Designing a nanobody against a Streptomyces DUF2267 protein

The target is a DUF2267 domain-containing protein from Streptomyces, possibly just one domain of it.

Target sequence: MRLDEFLTLVRDRGEYHSEDEAEQVSRAVLWVVASRVGPEEATALASDLPAPLAEALRLERGRPESFGRDEFLQRVAQQTGARPRTAEWDAGAVLSTLTEAVPGERVDRLLTHLPTDCADLFGRTAGR

Starting nanobody, 112 residues: EVQLVESGGGLVQAGGSLRLSCVASGIDISNAIMAWYRQPPGNERDWVATINFRGTNYADSVKGRFTVSRDNAKNTLYLQMNSLEPEDTATYYCWDPIRFIWGQGTLVTVSS

Predicted starting complex, target first:
Amino acid sequence: MRLDEFLTLVRDRGEYHSEDEAEQVSRAVLWVVASRVGPEEATALASDLPAPLAEALRLERGRPESFGRDEFLQRVAQQTGARPRTAEWDAGAVLSTLTEAVPGERVDRLLTHLPTDCADLFGRTAGR
Amino acid sequence: EVQLVESGGGLVQAGGSLRLSCVASGIDISNAIMAWYRQPPGNERDWVATINFRGTNYADSVKGRFTVSRDNAKNTLYLQMNSLEPEDTATYYCWDPIRFIWGQGTLVTVSS
């Protein structure tokens, strides 16, 4: 998926005012994903994404951290300067777009490294 | 080339104030998500504050004492630090999450 296509979807889903806002939110959410899944999975995901989004995933941050869904959303809120409810909306807009941008096997691998209750952020319901 | 250059660090007594600056070049920060991090001696980098197109967010340890702002004409991010405590002693870094660029840092030492 090209960057402009990705950002158009994120802008529409997040109801942002510009593609610049959508890009900033996308990068912030991906940065938090990288901190949770660790450098190996973040590098693999980066290979499936356009350069500006891939750069978010390649940031050096030390050891991967183990945290749940609430902490995931709190970190998204911290990165975006948002309240937790807004962070859930932002994460949903980005992660549901990610499922369309990368191979399904990539999404499945990410979900094995995330808390089980994070599937709804990807636009996934019970099943697949 | 994008660069972030921090300045304004130094030695200050507890209860004092400092204003840190982060001058950006090669990127327009007027609507950017920008952040401040700090690394206390012998510890990992900790998040301090973020500013974006919707507002600001602060770590609990600095709320009410620190304020992030920017001057778009100077392409500069600021961190106003008031009521400084010895525990605020750290190297402070400006961070650009879009470009994944850290500044080189500026040392703040708060003496008791």

The site combines helical target residues (D20, E21, Q24, V25, R27, A28, W31 and Q78 to T80) with loop residues (E15 to H17, L59 and G81 to R83). Numbering runs sequentially along each chain, not by an antibody scheme. Every structure and binding outcome here is computed, and nothing has been measured. Each variant is compared with the parent sequence, meaning the best design so far.

1. Q: In the binder, CDR1 residue I33 lies against target Q24 and hydrogen-bonds to it through the backbone, while CDR2 residue N57 rests on target G81. Is I33L/N57A a gain or a loss? A: Seemingly a large loss in predicted binding. The variant has no reliable docked position, and this pair alone cannot show which mutation is responsible.

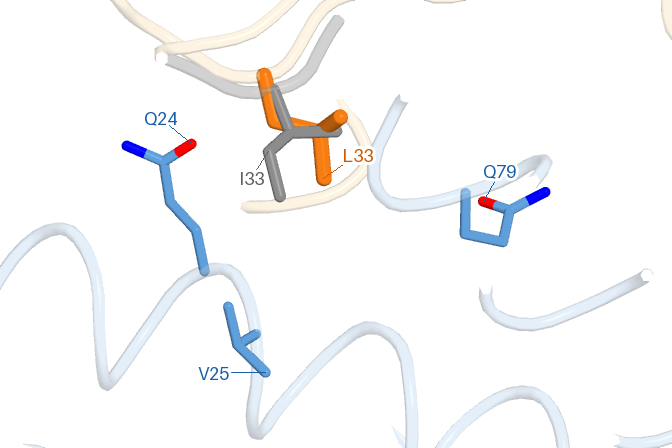
I33L beside target Q24, V25 and Q79, with the old side chain gray, the new one orange and target residues blue. Each close-up shows one of several predicted models, with close polar atoms joined by dashes; the discussion ignores those that don't recur across predictions.

2. Q: How would you categorise I33L alone, at that same contact with target Q24? A: Strongly affinity-reducing, by prediction. Again no dependable complex emerges, so this mutation is enough to do the damage. Leucine matches isoleucine in size but branches farther from the backbone, which suggests that shape matters here.

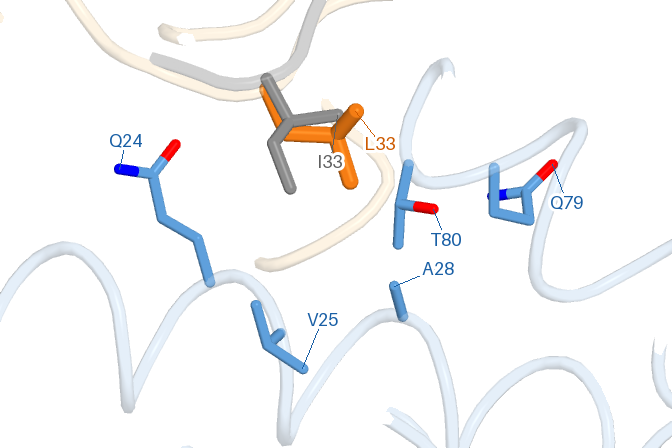
I33L laid onto the earlier design's pose, near target Q24, V25, A28, Q79 and T80.

3. Q: Binder P97, in CDR3, has no consistent contact with the target. How does P97V rate? A: Beneficial, most likely, in the model. Valine brushes target A28 and Q79, while a salt bridge between binder R54 and target D90 disappears. Removing proline's ring may let the loop settle with a small nonpolar group toward the helices. P97V enters the parent sequence.

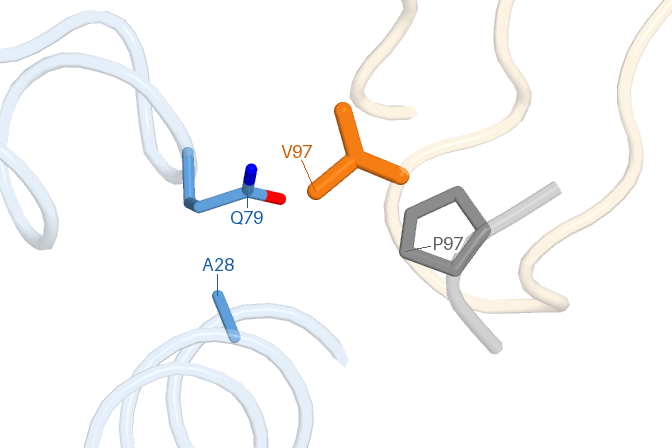
P97V with target A28 and Q79.

4. Q: Binder F53, in CDR2, presses against target E21 and V25. What is the likely effect of F53N? A: Likely a large loss in computed binding. No convincing binding mode remains. A small polar amide probably cannot replace the broad ring that covers valine and the nonpolar stem of glutamate.

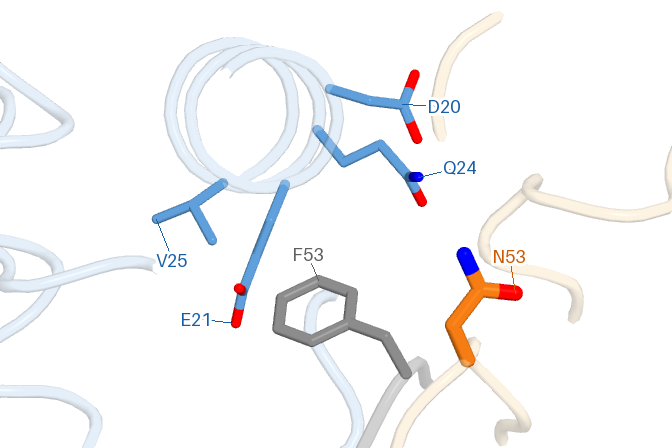
F53N with target D20, E21, Q24 and V25.

5. Q: Binder T56, in CDR2, only grazes target G81. Does T56D improve on the parent sequence? A: No, predicted binding is on a par. Aspartate grazes G81 too, so the position appears peripheral. The salt bridge from binder R54 to target D90 returns without evident benefit, and T56 stays.

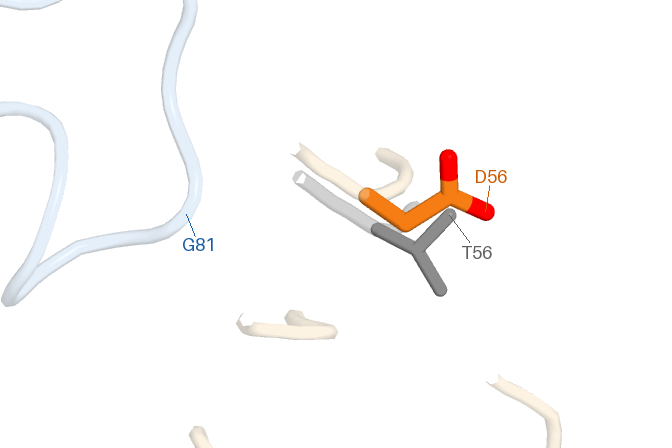
T56D with target G81.

6. Q: Binder N52, in CDR2, sits against target T80 and hydrogen-bonds to its backbone. What is expected of N52Q? A: It is expected to diminish binding sharply. The model cannot place this variant with confidence. Glutamine keeps the amide but adds a carbon, plausibly overshooting a backbone partner that has little freedom to move.

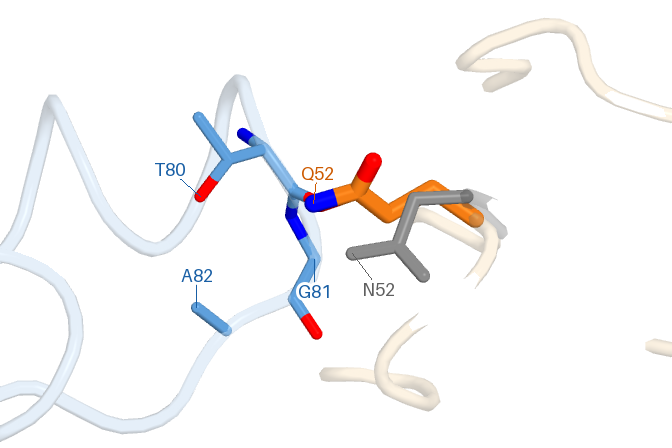
N52Q with target T80, G81 and A82.

7. Q: In the binder's CDR3, I98 contacts target Q24 and R27, with a backbone hydrogen bond to R27, and F100 lies on target W31, A56 and L59. Is I98V/F100Q a gain or a loss? A: Seemingly a gain in modelled binding. V98 keeps the same contacts, and Q100 stays on W31 and L59 but leaves A56. Smaller side chains may fit more easily, though neither mutation can take the credit alone. Both are carried forward.

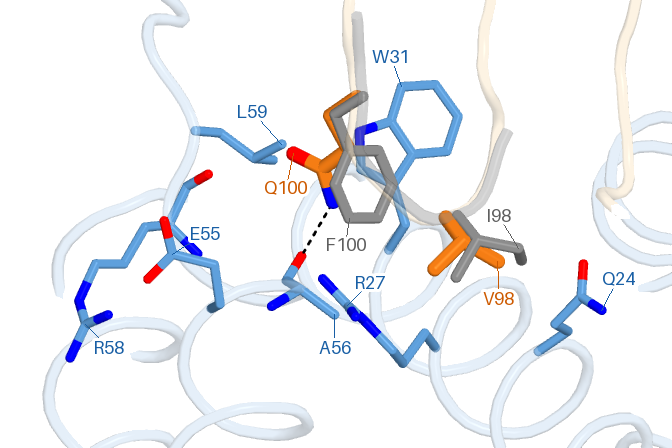
I98V/F100Q with target residues including Q24, R27, W31, A56 and L59.

8. Q: In the binder's CDR2, R54 now just reaches target E15, while N57 rests on target G81 and hydrogen-bonds to the backbone of A82. Which category fits R54L/N57M? A: Severely affinity-reducing, as computed. No trustworthy pose is found. Two polar side chains become nonpolar, and methionine cannot make asparagine's side-chain hydrogen bonds, but either mutation could be the cause.

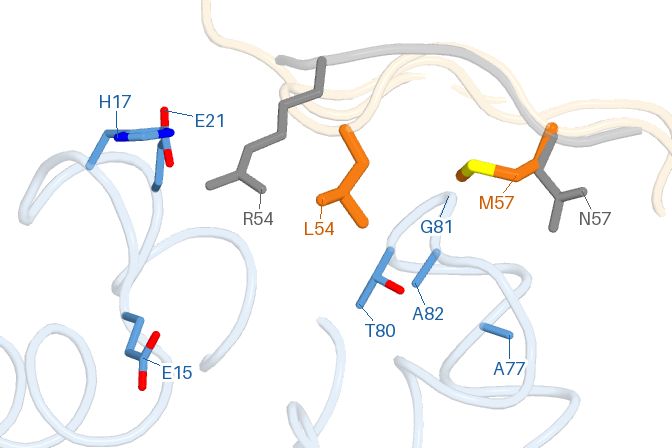
R54L/N57M laid onto the earlier design's pose, near target residues including E15, G81 and A82.

9. Q: Binder W95, at the base of CDR3, makes only glancing contact with target Q79. How does W95L rate? A: Most likely beneficial for predicted binding. Leucine's own contact is just as light, but binder Q100 gains a hydrogen bond to target Q79. Removing the bulky ring may give the two glutamines room to meet. W95L joins the parent sequence.

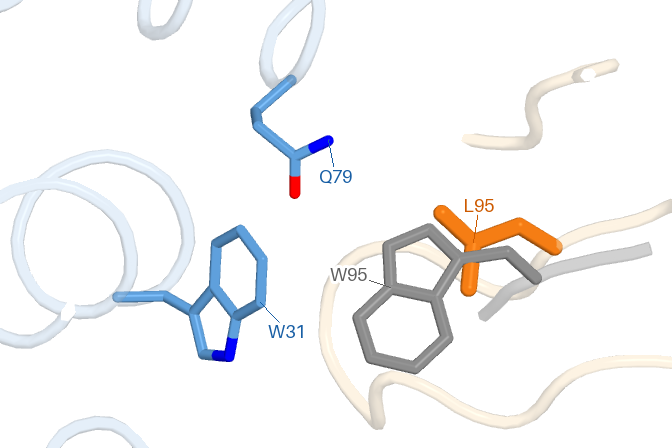
W95L with target W31 and Q79.

10. Q: Binder N31, in CDR1, makes a backbone hydrogen bond to target Q24, and binder L95 skims target Q79. What is the likely effect of N31L/L95G? A: Likely a steep loss in modelled binding. The complex becomes too uncertain to read. Leucine removes a polar group near target D20, and glycine may loosen the base of CDR3, but their effects cannot be separated.

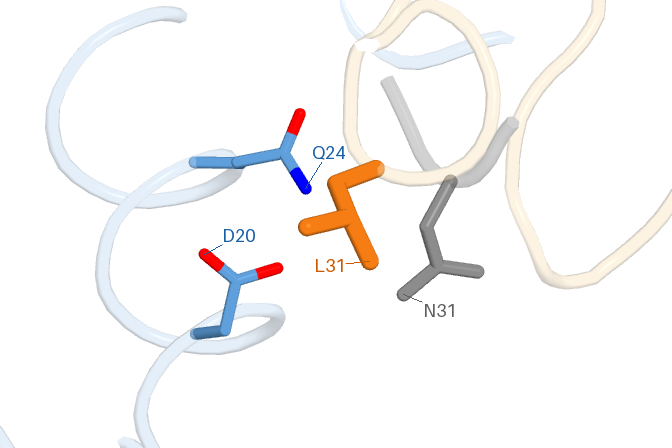
N31L laid onto the earlier design's pose, near target D20 and Q24.

11. Q: Returning to binder F53 and its contacts with target E21 and V25, does F53P improve binding? A: No, predicted binding declines heavily. The variant finds no reliable pose. Like asparagine, proline lacks the broad aromatic face, and it may also distort CDR2.

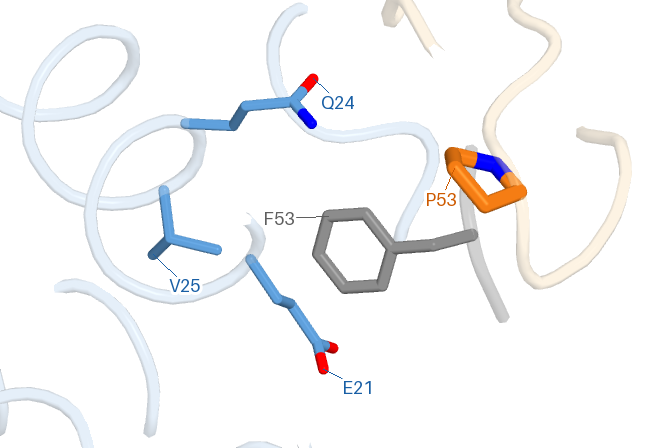
F53P with target E21, Q24 and V25.

12. Q: Binder A32, in CDR1, has only a faint contact with target Q24. What is the expected effect of A32K? A: It is expected to enhance binding. Lysine touches Q24 just as faintly, so the contacts do not explain the gain. A positive charge might suit the nearby acidic target residues D20 and E21, though no salt bridge appears. A32K is kept.

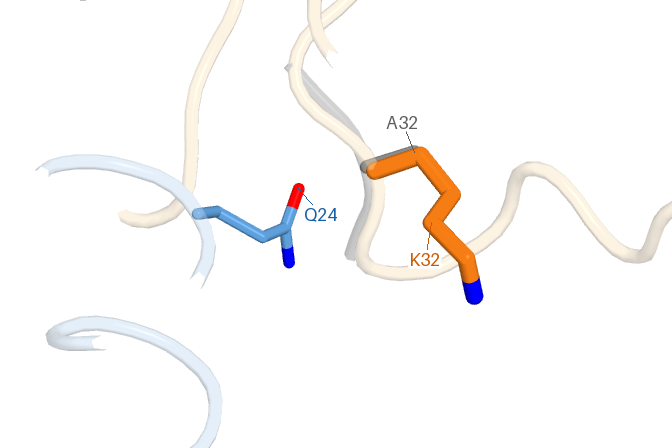
A32K with target Q24.

13. Q: Binder V98 nestles against target Q24 and R27. Is V98T a gain or a loss? A: Seemingly neither; the prediction is a wash. Threonine keeps both contacts and shows the backbone hydrogen bond to R27, which the parent sequence now lacks. Its valine-like shape probably matters more than its hydroxyl. V98 remains.

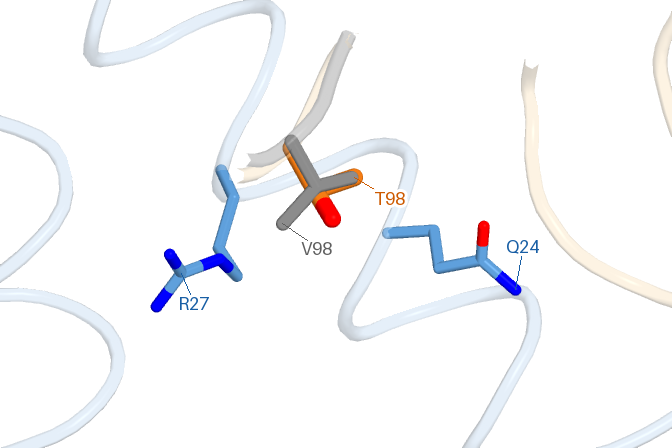
V98T with target Q24 and R27.

14. Q: Binder F53 now covers target E21, Q24 and V25. How would you categorise F53I? A: Strongly affinity-reducing in the model. No credible docking results. Isoleucine is hydrophobic yet fares like asparagine and proline, suggesting that this patch needs the reach and flat surface of phenylalanine.

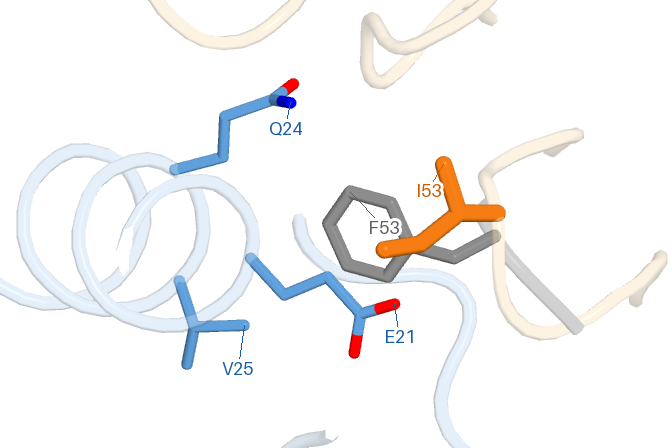
F53I laid onto the earlier design's pose, near target E21, Q24 and V25.

15. Q: Binder Q100 lies against target W31 and L59 and hydrogen-bonds to target Q79. How does the reversion Q100F rate? A: Very harmful to predicted binding, most likely. Phenylalanine still contacts W31 and L59 but cannot make the bond to Q79, and a regained backbone bond from binder V98 to target R27 does not compensate. This isolates the value of Q100 in the current parent sequence, probably because it both packs and bonds.

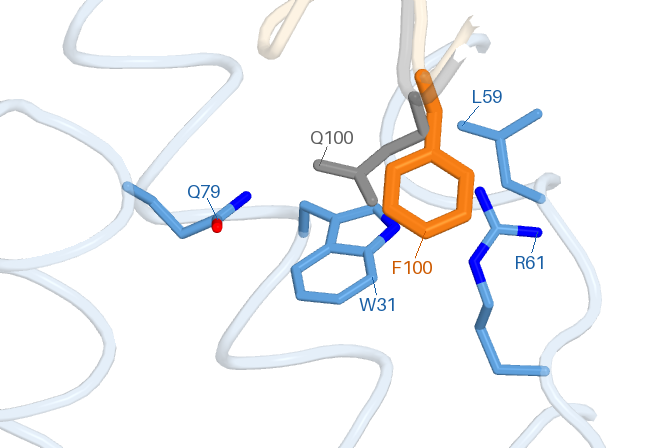
Q100F with target W31, L59, R61 and Q79.

16. Q: Binder L95 sits just within reach of target Q79. What is the likely effect of L95Y? A: Likely a loss in computed binding. Tyrosine also only skims Q79, and binder Q100 loses its hydrogen bond to that residue. The bond is also absent with tryptophan at 95, so an aromatic ring here may crowd the glutamine pair.

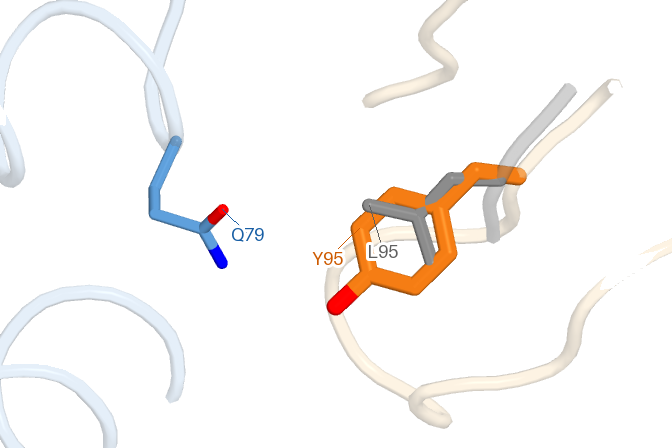
L95Y with target Q79.

17. Q: With binder V98 seated against target Q24 and R27, does V98K improve on the parent sequence? A: No, predicted binding falls a long way. Lysine forms a salt bridge with target E23, touches R27 and bonds to it through the backbone, and binder W47 gains a hydrogen bond to the backbone of target Q78. However, the packing against Q24 is gone. Losing that compact fit, and placing a positive charge beside R27, may outweigh the new bonds.

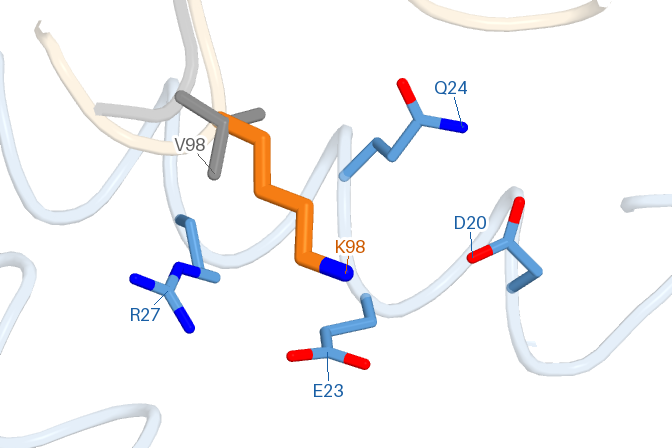
V98K with target D20, E23, Q24 and R27.

The best design overall is the variant from question 12, carrying A32K/W95L/P97V/I98V/F100Q. Its predicted binding is far better than that of the starting nanobody, and its interface is modelled with confidence.

Final sequence: EVQLVESGGGLVQAGGSLRLSCVASGIDISNKIMAWYRQPPGNERDWVATINFRGTNYADSVKGRFTVSRDNAKNTLYLQMNSLEPEDTATYYCLDVVRQIWGQGTLVTVSS

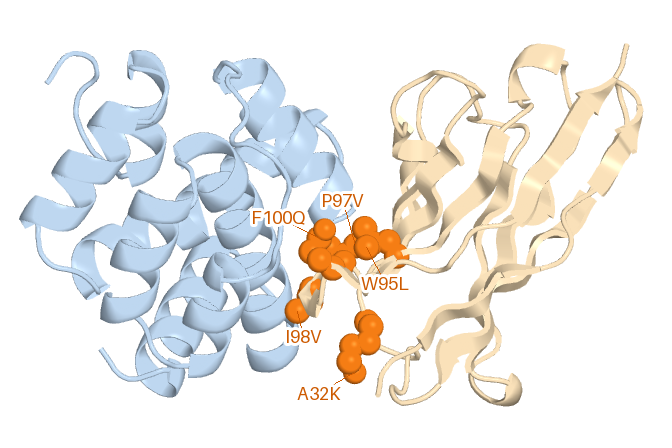
The whole final complex, with the target pale blue, the binder pale orange and side chains that differ from the start as orange spheres.

So what does this target want from a binder? On the helix around target Q24, the predictions favor a close fit of shapes: isoleucine at binder 33, phenylalanine at 53 and a compact, branched residue at 98, either valine or threonine. Binder N31 and I33 hold Q24 through backbone hydrogen bonds, and N31 also bonds to target D20. Lysine is preferred to alanine at binder 32, for unclear reasons.

Along target Q78 to G81, the predictions favor well-placed polar groups. Binder T50, N52 and N57 bond to the target backbone, and the framework contributes W47 against Q78 and a hydrogen bond from Y37 to Q79. Binder Q100 also bonds to Q79 while resting on target W31 and L59, and is best accompanied by leucine at 95 and valine at 97.

The predictions argue against replacing binder F53 with smaller residues, lengthening N52, swapping I33 for leucine, putting aromatic rings at 95 or 100, and placing lysine at 98. Here, an added salt bridge appears to count for less than side chains of the right length and shape.